# Minibinder design against a Ligilactobacillus equi NlpC/P60 domain-containing protein

Target sequence: MDTASLLAYAQNFIGTPYQWGGSTPAGFDCSGFTQYVFSHFGKNIGRTTYQQQYAGTRISVDQAQPGDLLFWGDSPYHVAIYLGNGQYISAPTYGQTVSIQSMAYYYPSFAVRVN

Starting binder: QEKEEKEFDKLFQNYMEKAEELKKKGKFTEEFQKLMTEFSNEVIKKYPKLLNKYRKEIHYLEEKFKPRR

Predicted starting complex, target first:
Amino acid sequence: MDTASLLAYAQNFIGTPYQWGGSTPAGFDCSGFTQYVFSHFGKNIGRTTYQQQYAGTRISVDQAQPGDLLFWGDSPYHVAIYLGNGQYISAPTYGQTVSIQSMAYYYPSFAVRVN
Amino acid sequence: QEKEEKEFDKLFQNYMEKAEELKKKGKFTEEFQKLMTEFSNEVIKKYPKLLNKYRKEIHYLEEKFKPRR
């Protein structure tokens, strides 16, 4: 899997509205966005944030690399794609759109490197 | 911070009750989206320091009210 291509693909969806249960470019929730991006590259990471924590090898946040999934909460309630340099892309919440955000404001709990 | 958390808890309870009423009416998915957008906007404006708590509670509501598959 080409990480640079995955991250470029993910950024094509900036501006897509957050939608409960959304898993298409008409609207995404957090795990629907990550699922949609990874499925384009042949990776089935599961539909829910809970399932996606098991899509690969758990890694500490300080060892995360671009393309890794980032999770908030030990029983995770949010997931994003790490871009590197302390930035990530996610479908954040209601009333917002897919966007790039900084870990300086909301530091994740752990990362997962997708197989 | 403690005062804001109590205010947030009351707000959360109010939106949960509204969501329960929507469940009874049958136009649930679209109305739930609208309701959660109202909740999100209010929290972001009034209680920005509680964003982690808010994200956990939103996730709880989403799981509580998601359709059975």
């Amino acid at each position: 899997m080409d990480t640079a291509s995955l991250l470029a693909y993910a950024q094509n969806f900036i501006g897509t509205p957050y939608q409960w249960g959304g898993s298409t470019p008409a609207g995404f929730d957090c795990s629907g966005f990550t699922q949609y991006v990874f499925s384009h590259f042949g990776k089935n990471i599961g539909r829910t944030t809970y399932q996606q924590q098991y899509a690969g090898t758990r890694i500490s946040v300080d060892q995360a690399q671009p393309g890794d999934l980032l999770f908030w909460g030990d029983s995770p309630y949010h997931v994003a794609i790490y871009l590197g340099n302390g930035q990530y892309i996610s479908a954040p919440t209601y009333g917002q759109t897919v966007s790039i955000q900084s870990m300086a404001y909301y530091y994740p709990s752990f990362a997962v490197r997708v197989n | 911070q403690e005062k804001e958390e109590k205010e947030f808890d009351k707000l959360f309870q109010n939106y949960m009750e509204k969501a329960e009423e929507l469940k009874k009416k049958g136009k649930f998915t679209e109305e739930f989206q609208k309701l959660m957008t109202e909740f999100s906007n209010e929290v972001i404006k009034k209680y920005p320091k509680l964003l982690n708590k808010y994200r956990k509670e939103i996730h709880y509501l989403e799981e509580k009210f998601k359709p059975r598959r």

All structures and binding outcomes here are computed predictions, not measurements.

## The binder's tail and helical contacts

The first design makes the replacement R69Q, and the predicted verdict is neutral. Neither arginine nor glutamine at the binder's C-terminus holds a steady target contact. The starting sequence remains the working design.

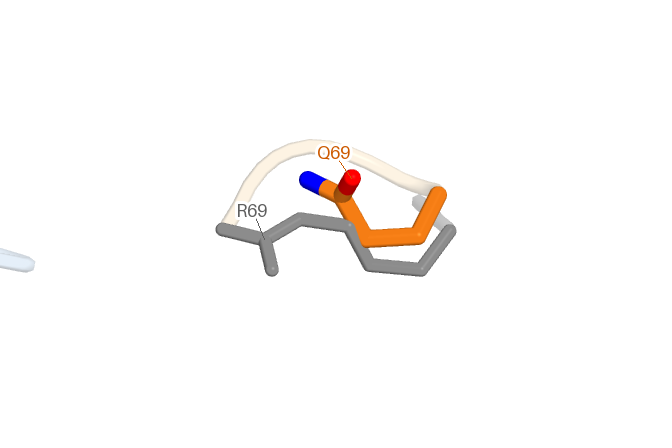
R69Q, with no target residue near enough to draw; close-ups show old side chains in gray, new ones in orange and target residues in blue. Throughout, dashed lines are the polar contacts of just the one model drawn; the discussion ignores those that don't recur across predictions.

When Q33I, L51H and K56Y are introduced together, predicted binding declines sharply. Binder Q33 normally hydrogen-bonds to the backbone of target Y18 and W20, which an isoleucine side chain cannot do. Binder K56 lies against target Y77, while L51 has no steady contact. The variant has no reliable pose, so the cause is uncertain, and it is dropped.

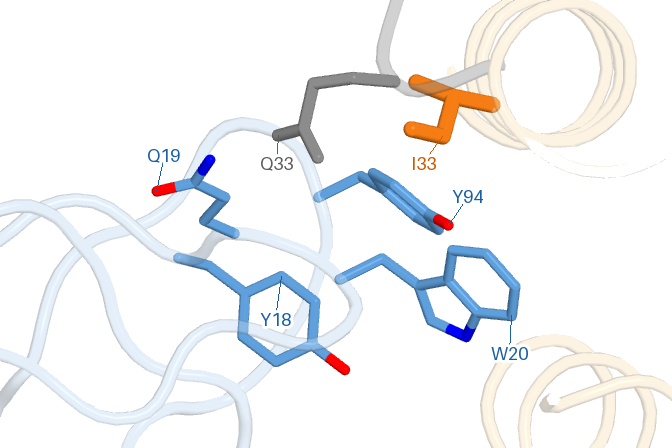
Q33I with target Y18, Q19, W20 and Y94.

Under F32P, L51M and P67A, modelled binding is worse. Binder F32 and P67 both rest on target W20 in the working design. Proline at 32 removes an aromatic ring and may distort helix 2, but the variant cannot be placed confidently enough to check this.

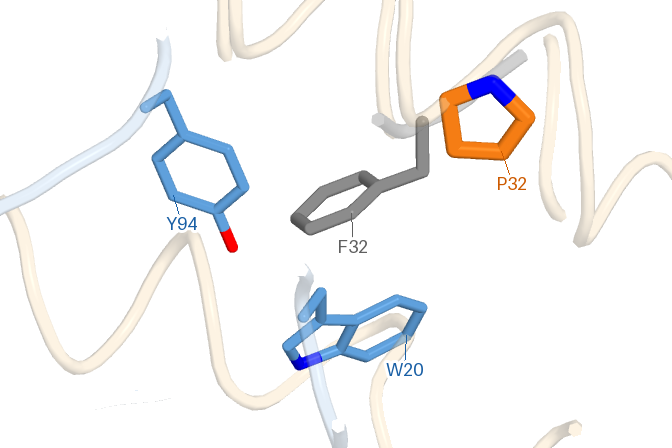
F32P, overlaid on the earlier pose, with target W20 and Y94.

Per the model, pairing I58M with E62Y probably impairs recognition of the target. Binder I58 contacts target Y94, and binder E62 hydrogen-bonds to both Y18 and Y94 on the target. A bulky tyrosine is unlikely to reproduce the carboxylate's geometry, although the uncertain pose leaves either replacement suspect.

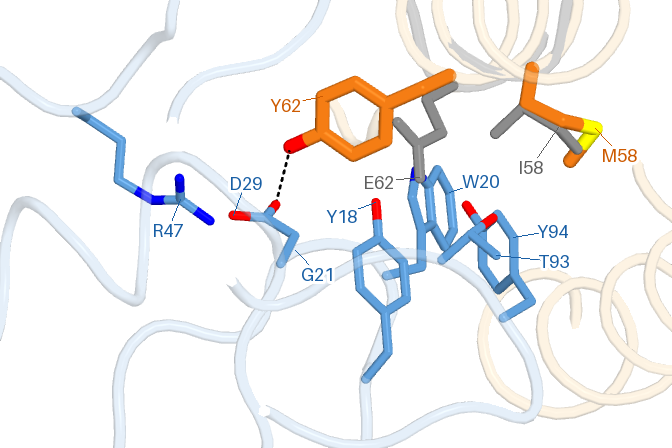
E62Y and I58M with target residues including Y18, W20, T93 and Y94.

With R55N, K56H and E62S, the binder is predicted to grip the target less well. The long side chains lying against target Y77 at binder positions 55 and 56 become shorter, and serine is probably too small to bridge the tyrosines that E62 reaches. No dependable pose emerges, and the working design stays as it is.

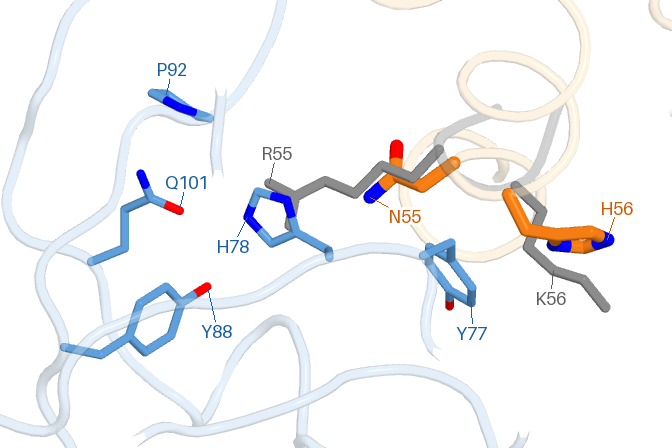
R55N and K56H, overlaid on the earlier pose, with target residues including Y77, H78 and P92.

## Around target W20 and Y94

Q33M likely leaves complex formation unaffected. Methionine gives up the backbone hydrogen bonds of binder Q33 and lies against target W20 as the pose shifts. Binder S40 and Y54 also lose their hydrogen bonds, but R55 gains one to target H78, and binder M36 and I44 find new contacts with target W20 and Y94, respectively. These exchanges may cancel out. The replacement is not kept.

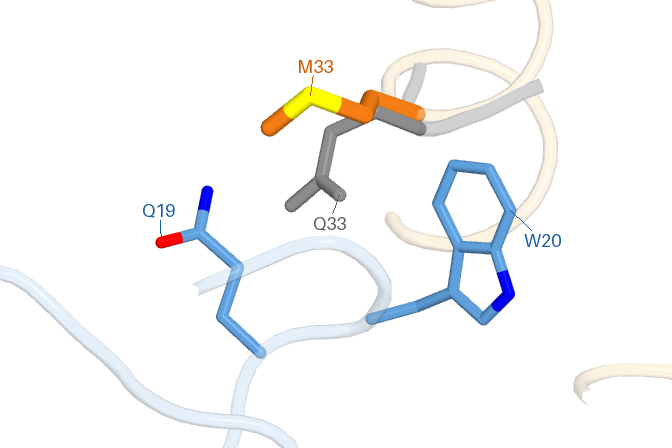
Q33M with target Q19 and W20, the old binder overlaid on the new pose.

For F28Y with M36V, the computed verdict is neutral. Binder position 28 loses its hold on target W20, while V36 touches both W20 and Y94, where methionine met only Y94. In the shifted pose, binder I44 and L51 reach target Y94, and binder Q33 loses its bond to target Y18. This looks like another even trade, and neither replacement is retained.

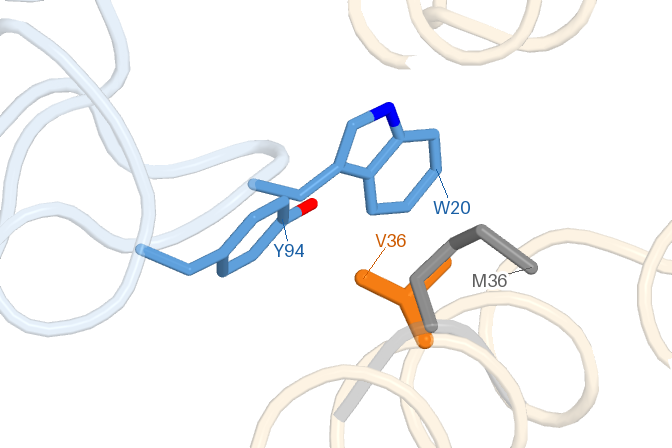
M36V with target W20 and Y94, the old binder overlaid on the new pose.

When T29K enters the working design, predicted binding improves. Threonine at this helix 2 position only grazes target W20, whereas lysine settles against it. The longer hydrocarbon stem probably covers more of the indole ring, and lysine's positive charge can also suit an aromatic face. K29 is carried forward.

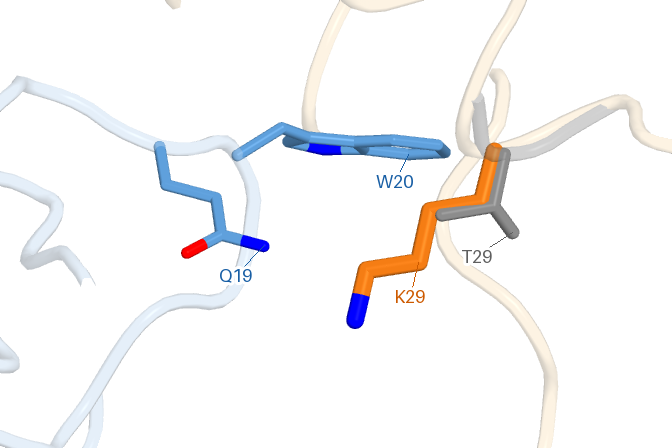
T29K with target Q19 and W20.

Under N52D, K66M and P67G, computed binding is weaker. Binder D52 keeps asparagine's contact with target Y106. In the binder's tail, M66 and R69 now lie against target W20 and G67 only brushes it, but binder F28, K29 and F32 all lose that ring. The tail's new contacts may be poor compensation for those of helix 2. The set is discarded.

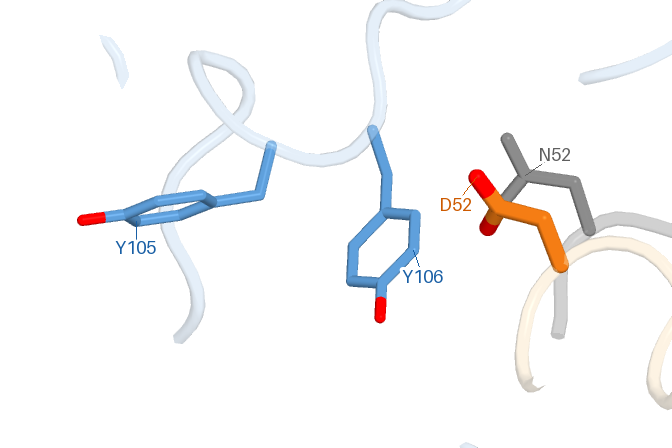
N52D with target Y105 and Y106.

Per the model, Q33H probably impairs recognition of the target. Histidine keeps the hydrogen bond to the backbone of target Y18 and the contact with Y94, but loses the W20 backbone bond and the Q19 contact. Methionine is tolerated without either bond, so the problem may be that a rigid ring neither matches glutamine's bonding nor finds compensating contacts. Q33 stays.

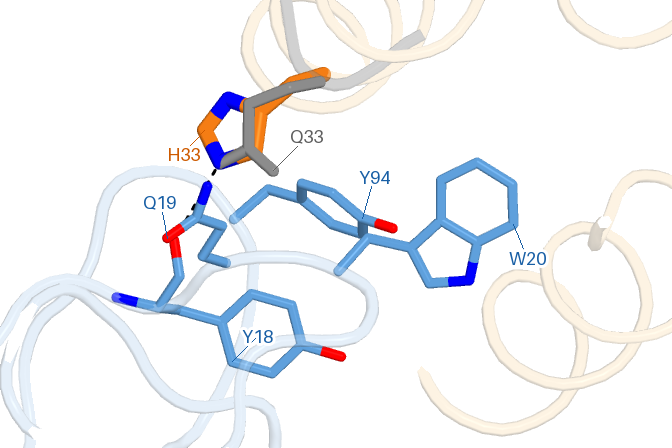
Q33H with target Y18, Q19, W20 and Y94.

## Helix 3 and its neighbors

With R55L, P67G and R69Q, the binder is predicted to grip the target far better. On helix 3, L55 touches target Y77 and Y106 just as arginine does, but offers these rings a compact, uncharged surface that should be easier to bury. In the tail, G67 leaves target W20 and Q69 takes up contact with it, perhaps helped by glycine's flexibility.

R69Q alone was neutral and P67G was part of a weaker design, which makes R55L a tempting explanation, but no variant isolates it. All three join the working design.

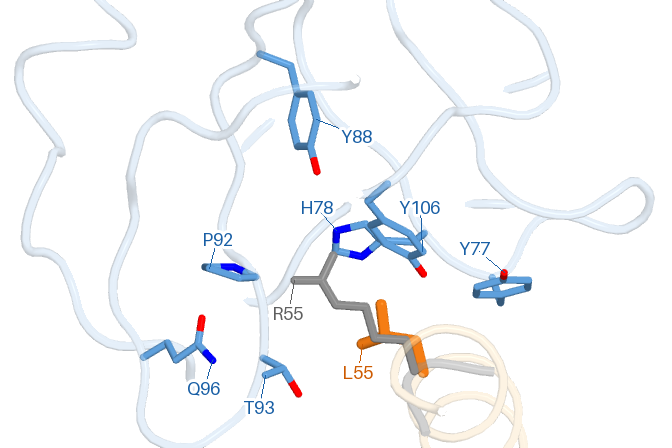
R55L with target residues including Y77, H78, P92 and Y106.

Combining Q33H with L51M likely disfavors complex formation. Binder H33 now makes neither backbone hydrogen bond and touches only target Y94, while binder F28 and F65 lose target W20. Closer contact between binder M51 and target Y106, and a new one between binder L55 and target H78, apparently do not compensate. The result agrees with Q33H alone, and the pair is dropped.

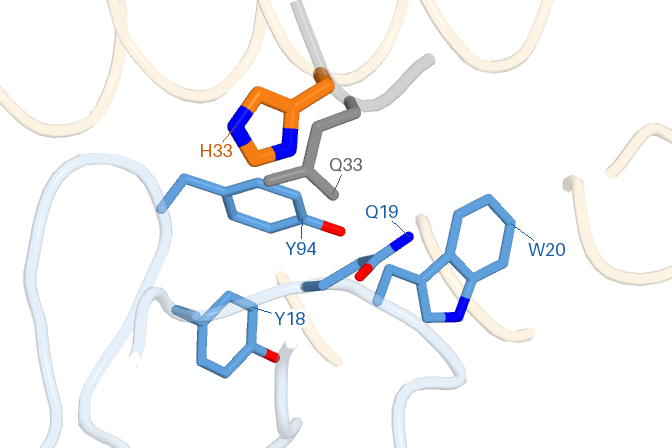
Q33H with target Y18, Q19, W20 and Y94.

For F32P, Y54F and I58V together, the predicted verdict is a large loss. Binder P32 has no steady contact with target W20. F54 touches target T93 and Y94 but lacks the hydroxyl that bonded to T93, while V58 stays on Y94. The pose shifts, giving binder N52 and L55 new contacts and taking Q69 off target W20. The missing ring, a distorted helix and the lost hydrogen bond could all contribute.

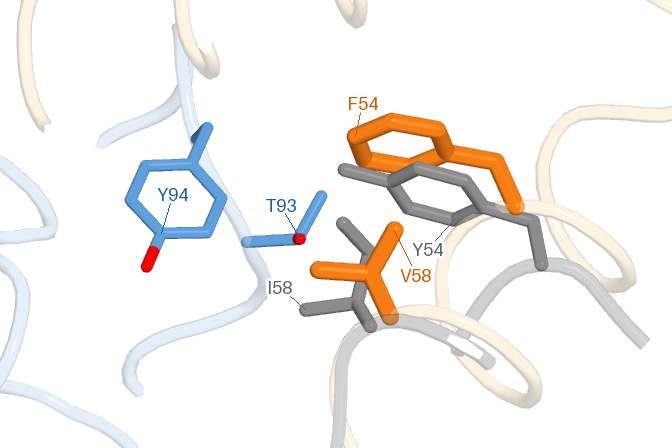
Y54F and I58V with target T93 and Y94.

When L51D and L55V are introduced, modelled binding falls steeply. Aspartate loses leucine's light touch on target Y106, and the shorter V55 keeps Y106 but misses target Y77. As the pose moves, binder H59 bonds to the backbone of target P92, but binder Y54 loses its bond to target T93, and binder F65 and Q69 leave target W20. Reduced reach at 55 and a new charge at 51 are both plausible causes. Neither is kept.

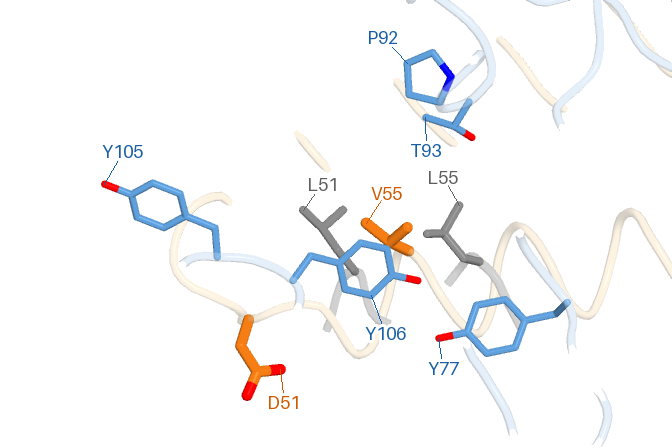
L55V and L51D with target residues including Y77, T93 and Y106.

Under F32Y, K56R and E62R, predicted binding is much worse. Binder Y32 and R56 preserve the contacts with target W20 and Y77, respectively. R62 still touches W20 but loses both of glutamate's hydrogen bonds to target Y18 and Y94, and binder Q69 also leaves W20. Swapping an acceptor for a positively charged donor is the likeliest cause, though it is not tested alone.

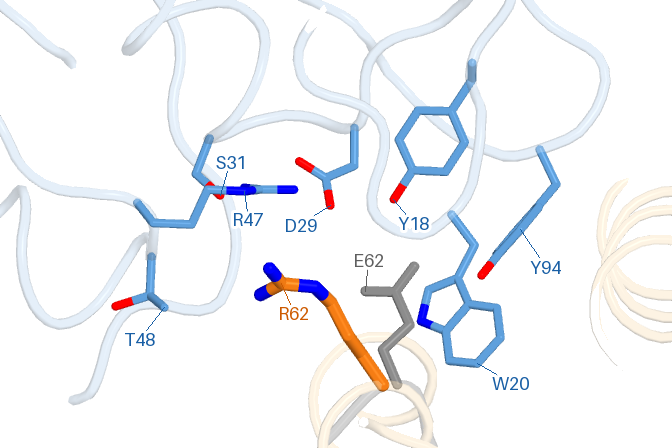
E62R with target residues including Y18, W20, R47 and Y94.

## Helix 1 and the aromatic contacts of helix 3

Per the model, M16F probably leaves recognition of the target intact. Neither side chain at this helix 1 position contacts the target steadily. A hydrogen bond appears between the backbone of binder P48 and target Y106 without an evident benefit, and M16 is retained.

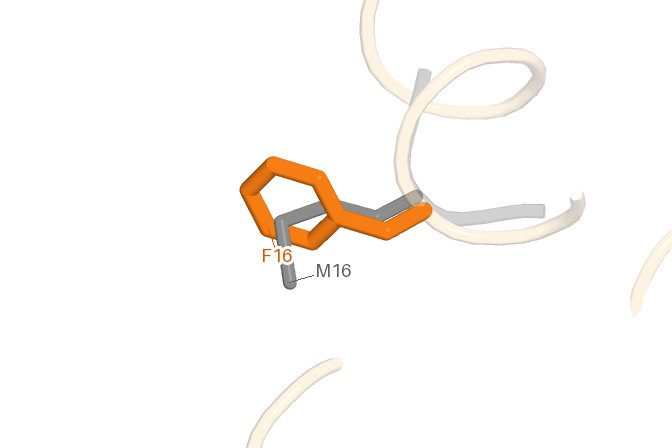
M16F, with no target residue close enough to draw.

With L51I and K56A, the binder is expected to hold the target less well. I51 sits closer against target Y106, and A56 still touches target Y77, so the contacts offer no clear explanation. Alanine may simply cover less of the ring than lysine does. The working design is unchanged.

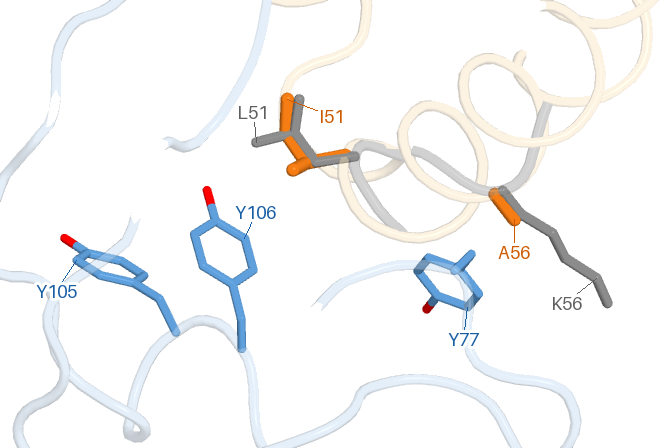
K56A and L51I with target Y77, Y105 and Y106.

Pairing L51M with I58V likely favors complex formation. Binder M51 only grazes target Y106, as leucine does, and V58 keeps isoleucine's contact with target Y94. The unchanged contacts do not explain the gain, though a subtly better fit is possible. Each replacement appeared earlier in weaker combinations, and neither can be credited alone. Both are carried forward.

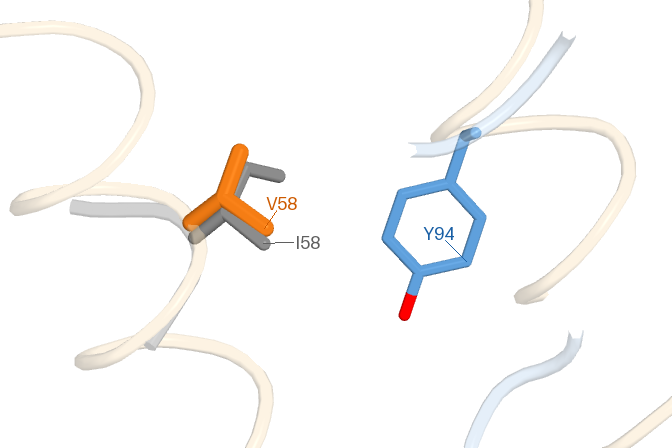
I58V with target Y94.

For F65M, the computed verdict is a loss. Both side chains lie against target W20 from the end of helix 3, but flexible methionine probably matches the indole less well than a flat aromatic ring. F65 stays.

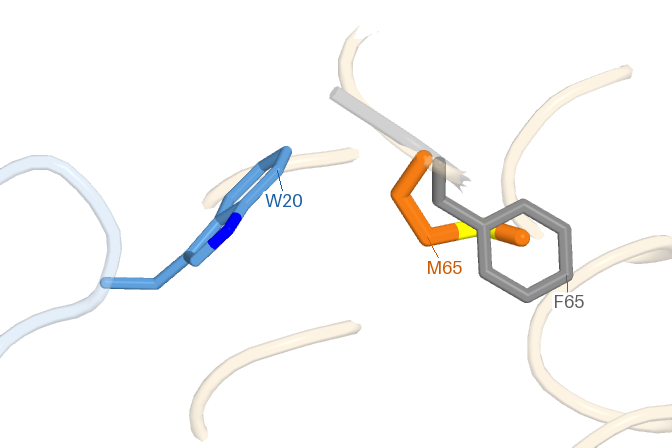
F65M with target W20.

## What the target favors

The best design carries T29K, L51M, R55L, I58V, P67G and R69Q. It is predicted to bind far better than the start, with a confidently modelled interface.

Final binder: QEKEEKEFDKLFQNYMEKAEELKKKGKFKEEFQKLMTEFSNEVIKKYPKLMNKYLKEVHYLEEKFKGRQ

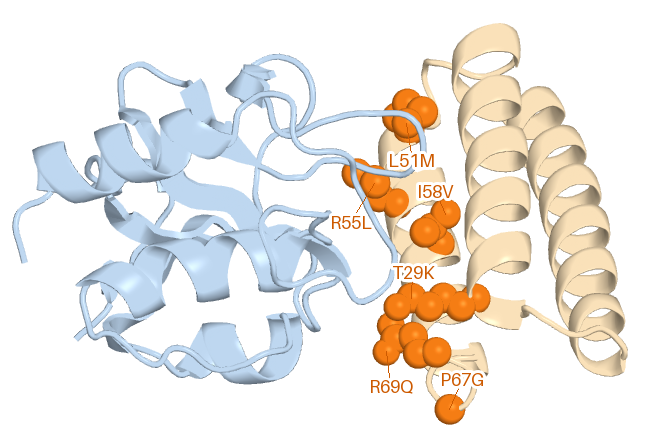
The final complex, with the target in pale blue, the binder in pale orange and side chains that differ from the start as orange spheres.

The predictions favor covering the target's aromatic residues with nonpolar surface, supported by a few hydrogen bonds. Target W20 is met by binder F28, F32, F65 and Q69, with phenylalanine preferred over methionine at 65. Lysine is favored over threonine at binder position 29, although its W20 contact is not a steady feature of the final model. Target Y94 takes nonpolar side chains at binder 36 and 58, while target Y77 is met by binder L55, K56 and H59.

The favored polar contacts run from binder Q33 to the backbone of target Y18 and W20, from S40 to the backbone of target Y94, from Y54 to target T93, and from E62 to target Y18 and Y94. Methionine is tolerated at 33 with a changed pose, but histidine is disfavored.

On the evidence of combined replacements only, the predictions also argue against replacing binder E62, putting proline at 32, removing the hydroxyl at 54, shortening L55 or K56, and placing aspartate at 51.